Mutating an antibody Fv against the lipoprotein GldH

The starting design was an antibody Fv modelled against gliding motility lipoprotein GldH from Pedobacter. Its light chain lay along one of the target's strands, while its heavy chain reached neighbouring strands and loops. All structures and binding outcomes here were computational predictions, and none was measured.

Target sequence, possibly a single domain: MEHQANRQANRILAILLVIMLGSCNDNNLADVNMSIPDNSWLYAKSVKTTVEIEDANANYSLSFKIRNTADYRYSNIFVIMRLKGDSLTKSTRYQFQLAKADGQWLGKGSGDLYSNSFPLLKKLRFPKIGKYEIEIEQNMRENPLLGISDIGLTLTKND

Starting heavy and light chains: VH: EVQLVESGGVVVQPGGSLRLSCAASGFTFSSFDMSWVRQAPGKGLEWVSLITNSGSNTYYADSVKGRFTISRDNSKNSLYLQMSSLRAEDTALYYCASVPYGRRPGAYYNMDVWGKGTTVTVSS VL: DIQMTQSPSSLSASVGDRVTITCQASQVIYNSLNWYQQKPGKAPKLLIYDATNLQTGVPSRFSGSGSGTDFTFTISSLQPEDIATYYCQQLAITPYTFGPGTKVDIK

Folding the sequences together gives this model.
Amino acid sequence: MEHQANRQANRILAILLVIMLGSCNDNNLADVNMSIPDNSWLYAKSVKTTVEIEDANANYSLSFKIRNTADYRYSNIFVIMRLKGDSLTKSTRYQFQLAKADGQWLGKGSGDLYSNSFPLLKKLRFPKIGKYEIEIEQNMRENPLLGISDIGLTLTKND
Amino acid sequence: EVQLVESGGVVVQPGGSLRLSCAASGFTFSSFDMSWVRQAPGKGLEWVSLITNSGSNTYYADSVKGRFTISRDNSKNSLYLQMSSLRAEDTALYYCASVPYGRRPGAYYNMDVWGKGTTVTVSS
Amino acid sequence: DIQMTQSPSSLSASVGDRVTITCQASQVIYNSLNWYQQKPGKAPKLLIYDATNLQTGVPSRFSGSGSGTDFTFTISSLQPEDIATYYCQQLAITPYTFGPGTKVDIK
Repeated sequence: MEHQANRQANRILAILLVIMLGSCNDNNLADVNMSIPDNSWLYAKSVKTTVEIEDANANYSLSFKIRNTADYRYSNIFVIMRLKGDSLTKSTRYQFQLAKADGQWLGKGSGDLYSNSFPLLKKLRFPKIGKYEIEIEQNMRENPLLGISDIGLTLTKND
Repeated sequence: EVQLVESGGVVVQPGGSLRLSCAASGFTFSSFDMSWVRQAPGKGLEWVSLITNSGSNTYYADSVKGRFTISRDNSKNSLYLQMSSLRAEDTALYYCASVPYGRRPGAYYNMDVWGKGTTVTVSS
Repeated sequence: DIQMTQSPSSLSASVGDRVTITCQASQVIYNSLNWYQQKPGKAPKLLIYDATNLQTGVPSRFSGSGSGTDFTFTISSLQPEDIATYYCQQLAITPYTFGPGTKVDIK
């Protein structure tokens, strides 16, 4: 009983270790969060990260995260996403909606902060394995852009 | 009076080059992003290119990327489109236009200025 | 790139009729969609910005609705001066693609 239970426990532990290793969120290649001093987002203070791509046959999802204060002056935001690596250079300008025309904030509210997560790319393929830099810069005509408390990005390997 | 005036459209041969100009007056040109939009005879509108207000960023339609270069000179209130490796499918009326910028909640107008266009014909 | 479609490609209606034009984006563009009117031989004119907002000086018979991927443009009571081609344009993601246009005529 005890000897057979120990063998079963070792197999269950090995299965649990495999499940835990397989359950690790290895698919999150980046989850960058940056607080913006004085809620004043400068062009020069973009969110940047470098990621290592080890599977060029996979698809990836890139998202932009942002938190605005109630003092944010616009209903929209323009950002530039830049993606750079050995054989890939991509620059795309995005416009997102942060408020309805009547001024209602669309983000998830907590206190005076409103959080949004915006998909940028859902089926991104990288041409080669290697290192890639991802940058997201504000592209409003106001610099610094007032009323932005936090910015971030995520890169996730799709299944 | 707010105005955009395009010039430089002519007949050119395939593979040729051409520079279009757009002169702005009556508004603060350096405050606006600018675009080129084209329309082939009897066809719809096709977005061609955009340049940001400072000129630091440029964007292109896939059909013209690598062949066309948008630029601006804010001291001269002027927008440009340098075209090269021209093809028959580039034949169109070319408009310059202002692009709206950030909007406050509750505000509901944008600057919308278009020129009359300048015609480019690519013909052998 | 975002593909934009419009429906119908053309229509004919009587003065006073309600006219509806639809525009669909191949991916989410939130509210970042404009509607333009283009009369023969003229530059386009902005009518509706950010899907629902009437541009200054545009008659109230024009309206827009929708968000996400599906958008509708409406003329509540068609007038003779509304003979034109109408275009949607997405401004969410460069390149800022136009729809193919809808030609509106009077019967």

Numbering runs sequentially along each chain, with no antibody scheme. Binder residues are labelled heavy or light, and all others belong to the target.

In CDR-L3, light Leu91, Ala92 and Thr94 hydrogen-bonded to Gln95 and Arg93 of the target strand, and light Ile93 rested on Tyr94. Light Tyr30 lay against Phe96 and Phe118. Heavy Asp33 paired with Arg93 and Arg141, heavy Tyr59 covered Thr92 and Arg93, and CDR-H3 reached Arg73, Tyr74 and Arg141. Each candidate was made from, and compared with, the best design so far, called the template.

The first candidate changed light leucine 91 to threonine in CDR-L3, where the leucine's backbone hydrogen-bonded to Gln95. Predicted affinity fell sharply. No reliable pose emerged. Threonine has the same backbone groups, so the leucine side chain may have helped hold the loop in shape.

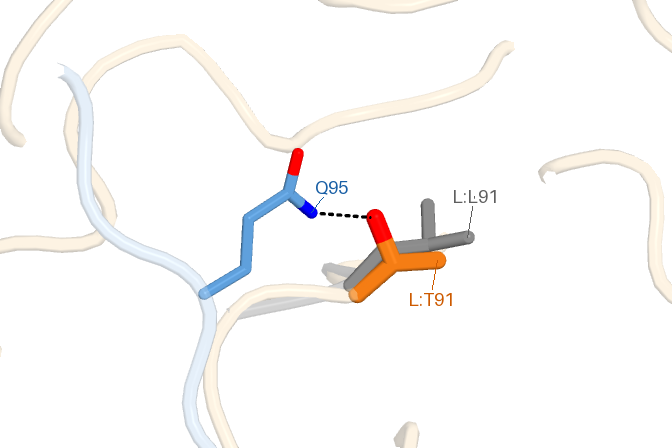
Light leucine 91 to threonine beside Gln95, with the old side chain gray, the new one orange and target residues blue. In every panel, a dashed line is a polar contact in that particular model; the text counts only contacts that most of the models share.

Light threonine 94 to asparagine altered a CDR-L3 residue that lay against Arg93 and bonded to its backbone through both main chain and side chain. Predicted affinity was far lower, and the complex could not be modelled with confidence. Asparagine's polar group sits farther out than threonine's hydroxyl and probably could not reproduce that close fit.

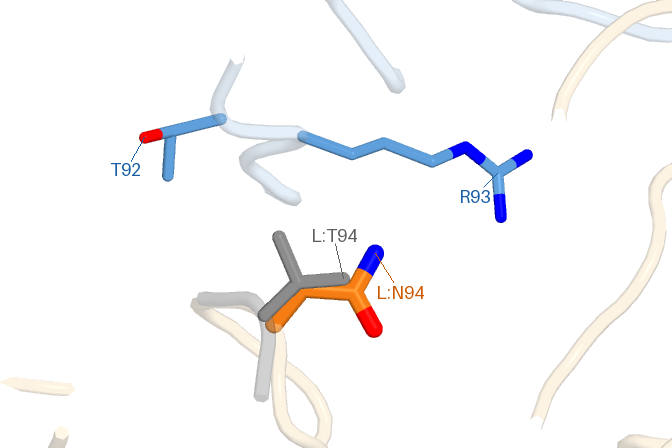
Light threonine 94 to asparagine, with target Thr92 and Arg93.

In CDR-H2, where the original side chain only grazed Arg93, the next mutation was heavy leucine 50 to tryptophan. This brought a large fall in predicted affinity and left the pose uncertain. The bulky indole may have crowded the space around the arginine.

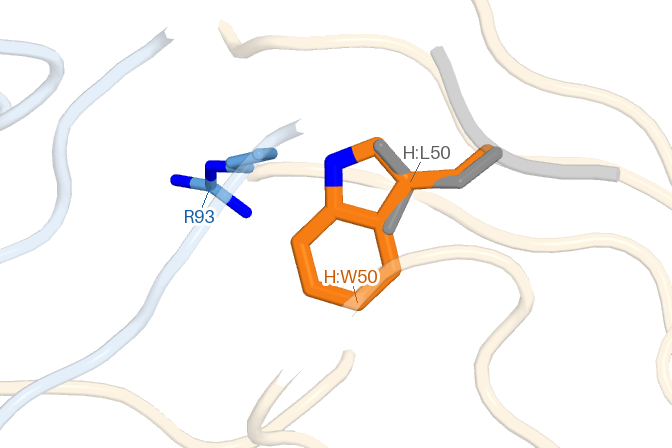
Heavy leucine 50 to tryptophan, with target Arg93.

Light leucine 91 to asparagine revisited the residue whose backbone bonded to Gln95. Predicted affinity dropped steeply, again without a dependable pose. Two more polar replacements had now fared alike, suggesting that leucine's hydrophobic bulk supported the loop.

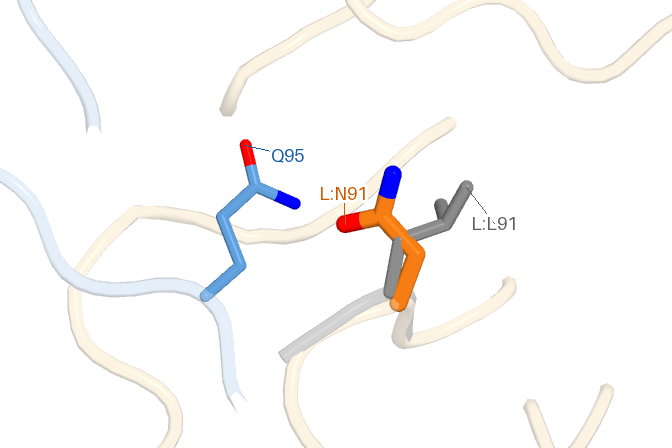
Light leucine 91 to asparagine, overlaid on the template's pose near target Gln95.

Heavy aspartate 33 to glutamate lengthened a CDR-H1 acid that formed salt bridges with Arg93 and Arg141. Predicted affinity rose, and this candidate became the template. The glutamate paired with Arg93 alone, while light Ser32 gained a hydrogen bond to Gln95. The extra methylene may have allowed a better-placed salt bridge and let the light chain settle against the strand.

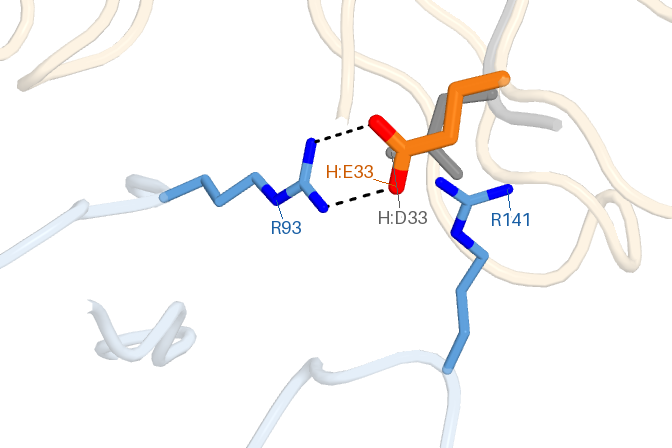
Heavy aspartate 33 to glutamate, with target Arg93 and Arg141.

Light alanine 92 to glutamine enlarged a CDR-L3 residue that paired with Gln95 backbone to backbone. The candidate's predicted affinity was much lower. Glutamine kept that pairing, added a bond to the Gln95 backbone and touched Phe96, but the hydrogen bonds from heavy Asn57 to Arg82 and from light Ser32 to Gln95 disappeared. Fitting a long side chain here probably strained the rest of the interface.

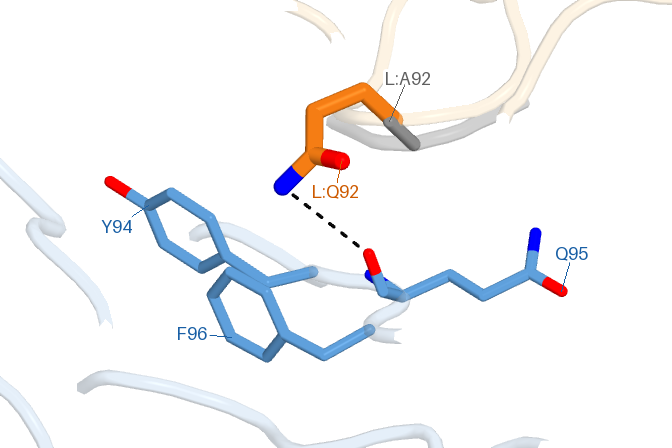
Light alanine 92 to glutamine, with target Tyr94, Gln95 and Phe96.

The CDR-L1 ring resting on Phe96 and Phe118 was replaced in light tyrosine 30 to glutamate. Predicted affinity fell a long way. The glutamate hydrogen-bonded to the backbone of Gln97 but left both phenylalanines, and light Ser32 lost its bond to Gln95. A flexible, charged chain was probably a poor substitute for a flat ring beside this aromatic patch.

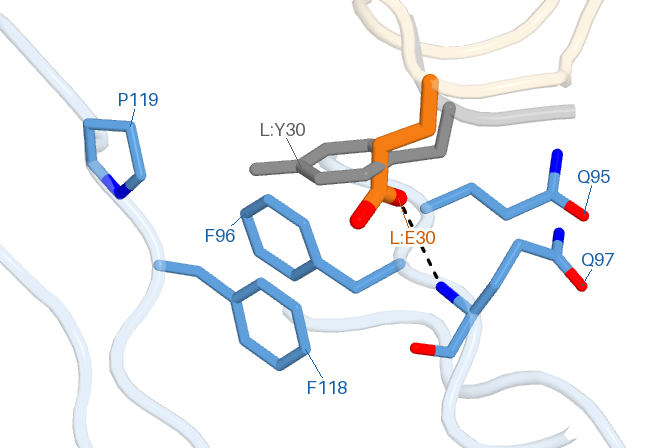
Light tyrosine 30 to glutamate, with target Phe96, Gln97 and Phe118.

Light tyrosine 30 to valine exchanged the same ring, with its two phenylalanine partners, for a small hydrophobic group. This gave a far lower predicted affinity. Valine made no consistent contact with the target, and heavy Asn57 lost its bond to Arg82. Hydrophobicity apparently counted for little without enough reach.

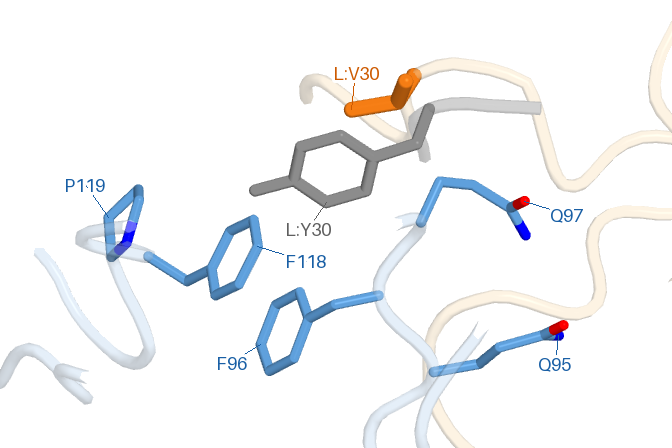
Light tyrosine 30 to valine, with target Phe96 and Phe118.

Heavy tyrosine 59 to tryptophan widened a CDR-H2 ring that, in the template, lay on Arg93. Predicted affinity rose sharply, and the mutation was carried forward alongside heavy Glu33. The tryptophan covered both Ile80 and Arg93, and light Tyr96 gained a hydrogen bond to Arg93. The larger ring probably buried more nonpolar surface while steadying the arginine among its partners.

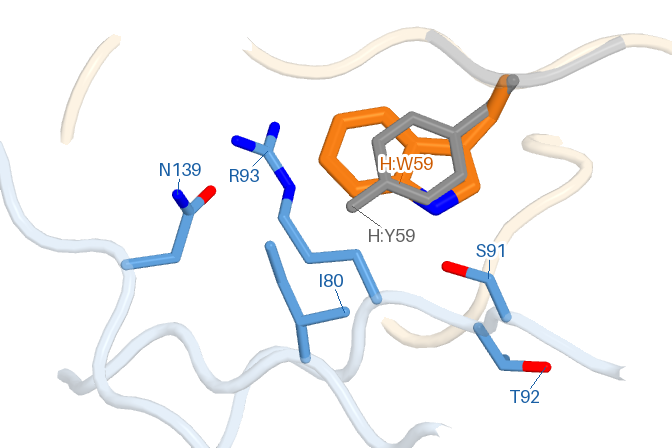
Heavy tyrosine 59 to tryptophan, with target Ile80, Thr92 and Arg93.

Light alanine 92 to serine added a hydroxyl to the residue paired with the Gln95 backbone. Predicted affinity was essentially unchanged, so the template stayed. Serine preserved the pairing and made a further bond to that backbone. Unlike glutamine it seemed small enough to fit, though its new bond may only have repaid the cost of shedding water.

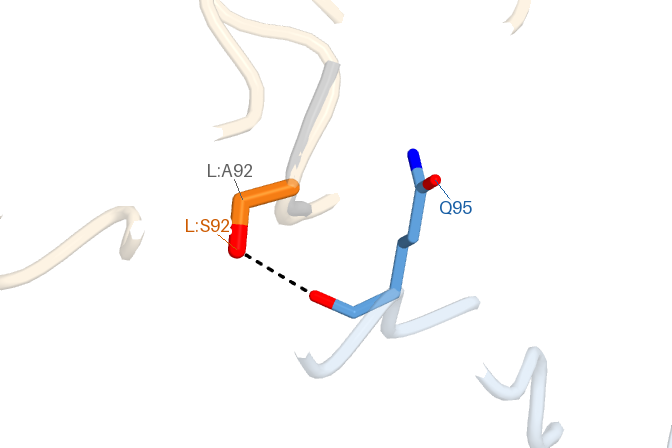
Light alanine 92 to serine, with target Gln95.

Light serine 32 to arginine extended a CDR-L1 residue that now only brushed Gln95. A large drop in predicted affinity followed. The arginine lay against Asn76 and Gln95, hydrogen-bonding to the latter, and the pose moved. Heavy Tyr101 left Arg141 to bond with Arg93, heavy Arg104 left Arg73, and light Tyr30 replaced light Asn31 against Gln97. These exchanges did not clearly explain the drop, but burying a positive charge against an arginine-rich face may have been costly.

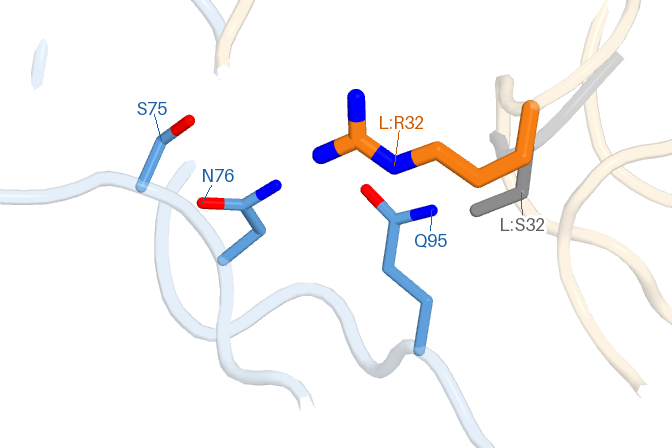
Light serine 32 to arginine, with target Ser75, Asn76 and Gln95.

Light tyrosine 30 to histidine put a smaller ring in place of the one on Phe96 and Phe118. Predicted affinity held about level, and the template was kept. The histidine rested on Gln97 in a shifted pose. Heavy Tyr101 gained a bond to Arg93, while heavy-chain packing on Arg141 and Arg73 was reduced. A flat ring seemed able to find other support, although glutamate and valine had been tested on an earlier template.

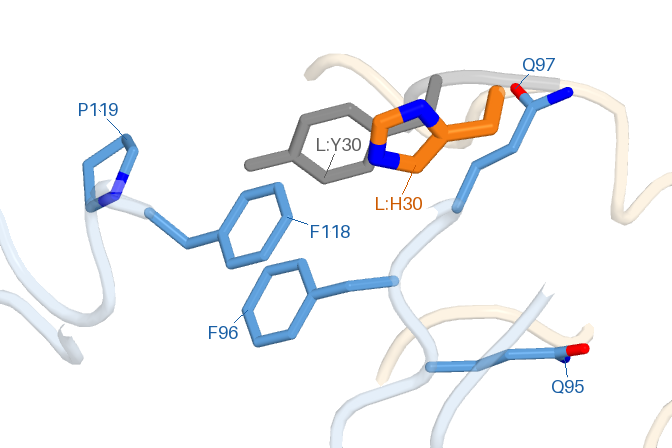
Light tyrosine 30 to histidine, with target Phe96, Gln97 and Phe118.

In CDR-H3, heavy glycine 102 to lysine added a side chain where there had been only glancing contact with Asn76 and Phe78. Predicted affinity hardly moved, and the mutation was not retained. The lysine leaned on Asn76, perhaps leaving its charge in solvent at little cost or benefit.

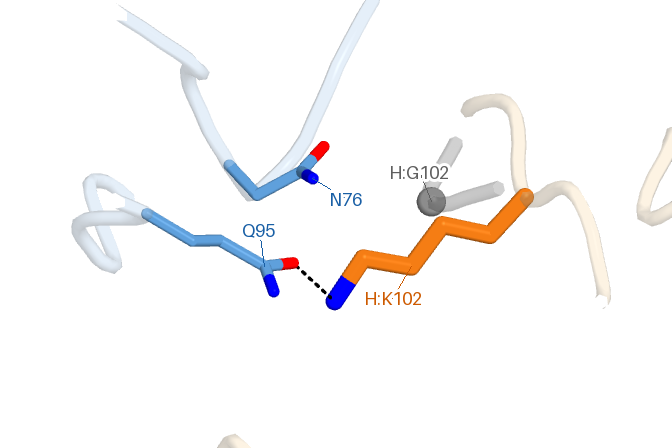
Heavy glycine 102 to lysine, with target Asn76 and Gln95.

Heavy leucine 50 to glutamate placed an acid at the position that grazed Arg93. The predicted affinity matched the template's closely, and leucine remained. The new glutamate formed a salt bridge with Arg93, but heavy Glu33 switched from Arg93 to Arg141. Heavy Phe32 replaced heavy Asn53 against Arg141, and heavy Arg104 left Arg73. Glutamate seemed to fit where tryptophan had not, but it largely redistributed existing interactions.

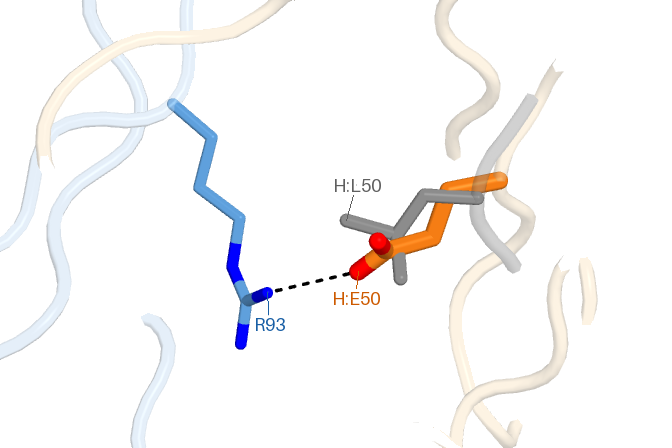
Heavy leucine 50 to glutamate, with target Arg93.

Heavy tryptophan 59 to lysine replaced the ring spanning Ile80 and Arg93. Predicted affinity was far lower, and no convincing pose was found. Lysine offered no broad flat surface, and its charge would probably have repelled the arginine.

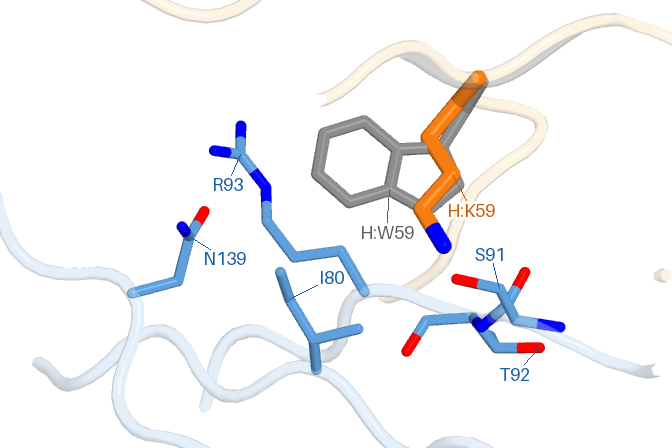
Heavy tryptophan 59 to lysine, overlaid on the template's pose near target Ile80 and Arg93.

Light serine 32 to phenylalanine put a ring where the serine just reached Gln95. Predicted affinity was higher, making this the new template. The phenylalanine packed against Asn76, Gln95, Phe96 and Gln97. The pose shifted with much the same exchanges as for arginine, and heavy Arg104 also came to rest on Asn76. Because the two poses changed so similarly, the gain probably came from filling this space with a neutral ring.

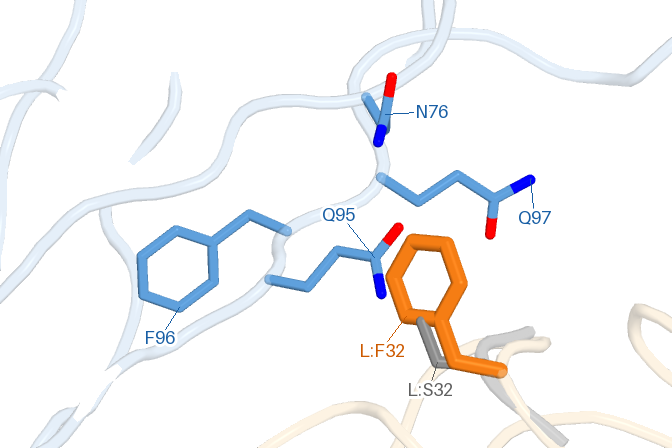
Light serine 32 to phenylalanine, with target Asn76, Gln95, Phe96 and Gln97.

That candidate was the best overall, combining heavy Glu33, heavy Trp59 and light Phe32. Its interface was modelled with confidence, and its predicted affinity was far higher than that of the starting design.

Final heavy and light chains: VH: EVQLVESGGVVVQPGGSLRLSCAASGFTFSSFEMSWVRQAPGKGLEWVSLITNSGSNTWYADSVKGRFTISRDNSKNSLYLQMSSLRAEDTALYYCASVPYGRRPGAYYNMDVWGKGTTVTVSS VL: DIQMTQSPSSLSASVGDRVTITCQASQVIYNFLNWYQQKPGKAPKLLIYDATNLQTGVPSRFSGSGSGTDFTFTISSLQPEDIATYYCQQLAITPYTFGPGTKVDIK

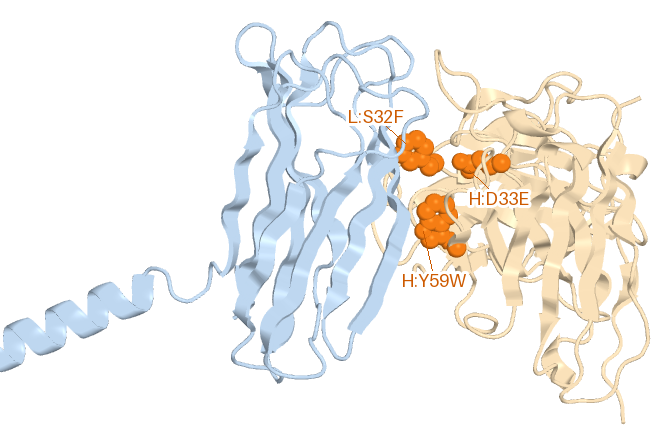
The whole final complex, with the target pale blue, the binder pale orange and the side chains that differ from the start as orange spheres.

Against GldH, the predictions favored a binder that gripped the strand from Arg93 to Gln97. CDR-L3 supplied the backbone hydrogen bonds and did best with leucine at light 91, a small alanine or serine at light 92, and threonine at light 94. Arg93 was best served by glutamate at heavy 33 and by a broad ring at heavy 59, where tryptophan also covered Ile80. The surface around Gln95, Phe96 and Gln97 favored phenylalanine at light 32 and a ring, tyrosine or histidine, at light 30.

The predictions argued against positive charge at heavy 59 or light 32, bulky replacements at heavy 50 or light 92, polar residues at light 91, asparagine at light 94, and loss of the ring at light 30. An extra hydrogen bond or salt bridge was not enough in itself, and two of the three gains came from neutral aromatic side chains that covered more of the target.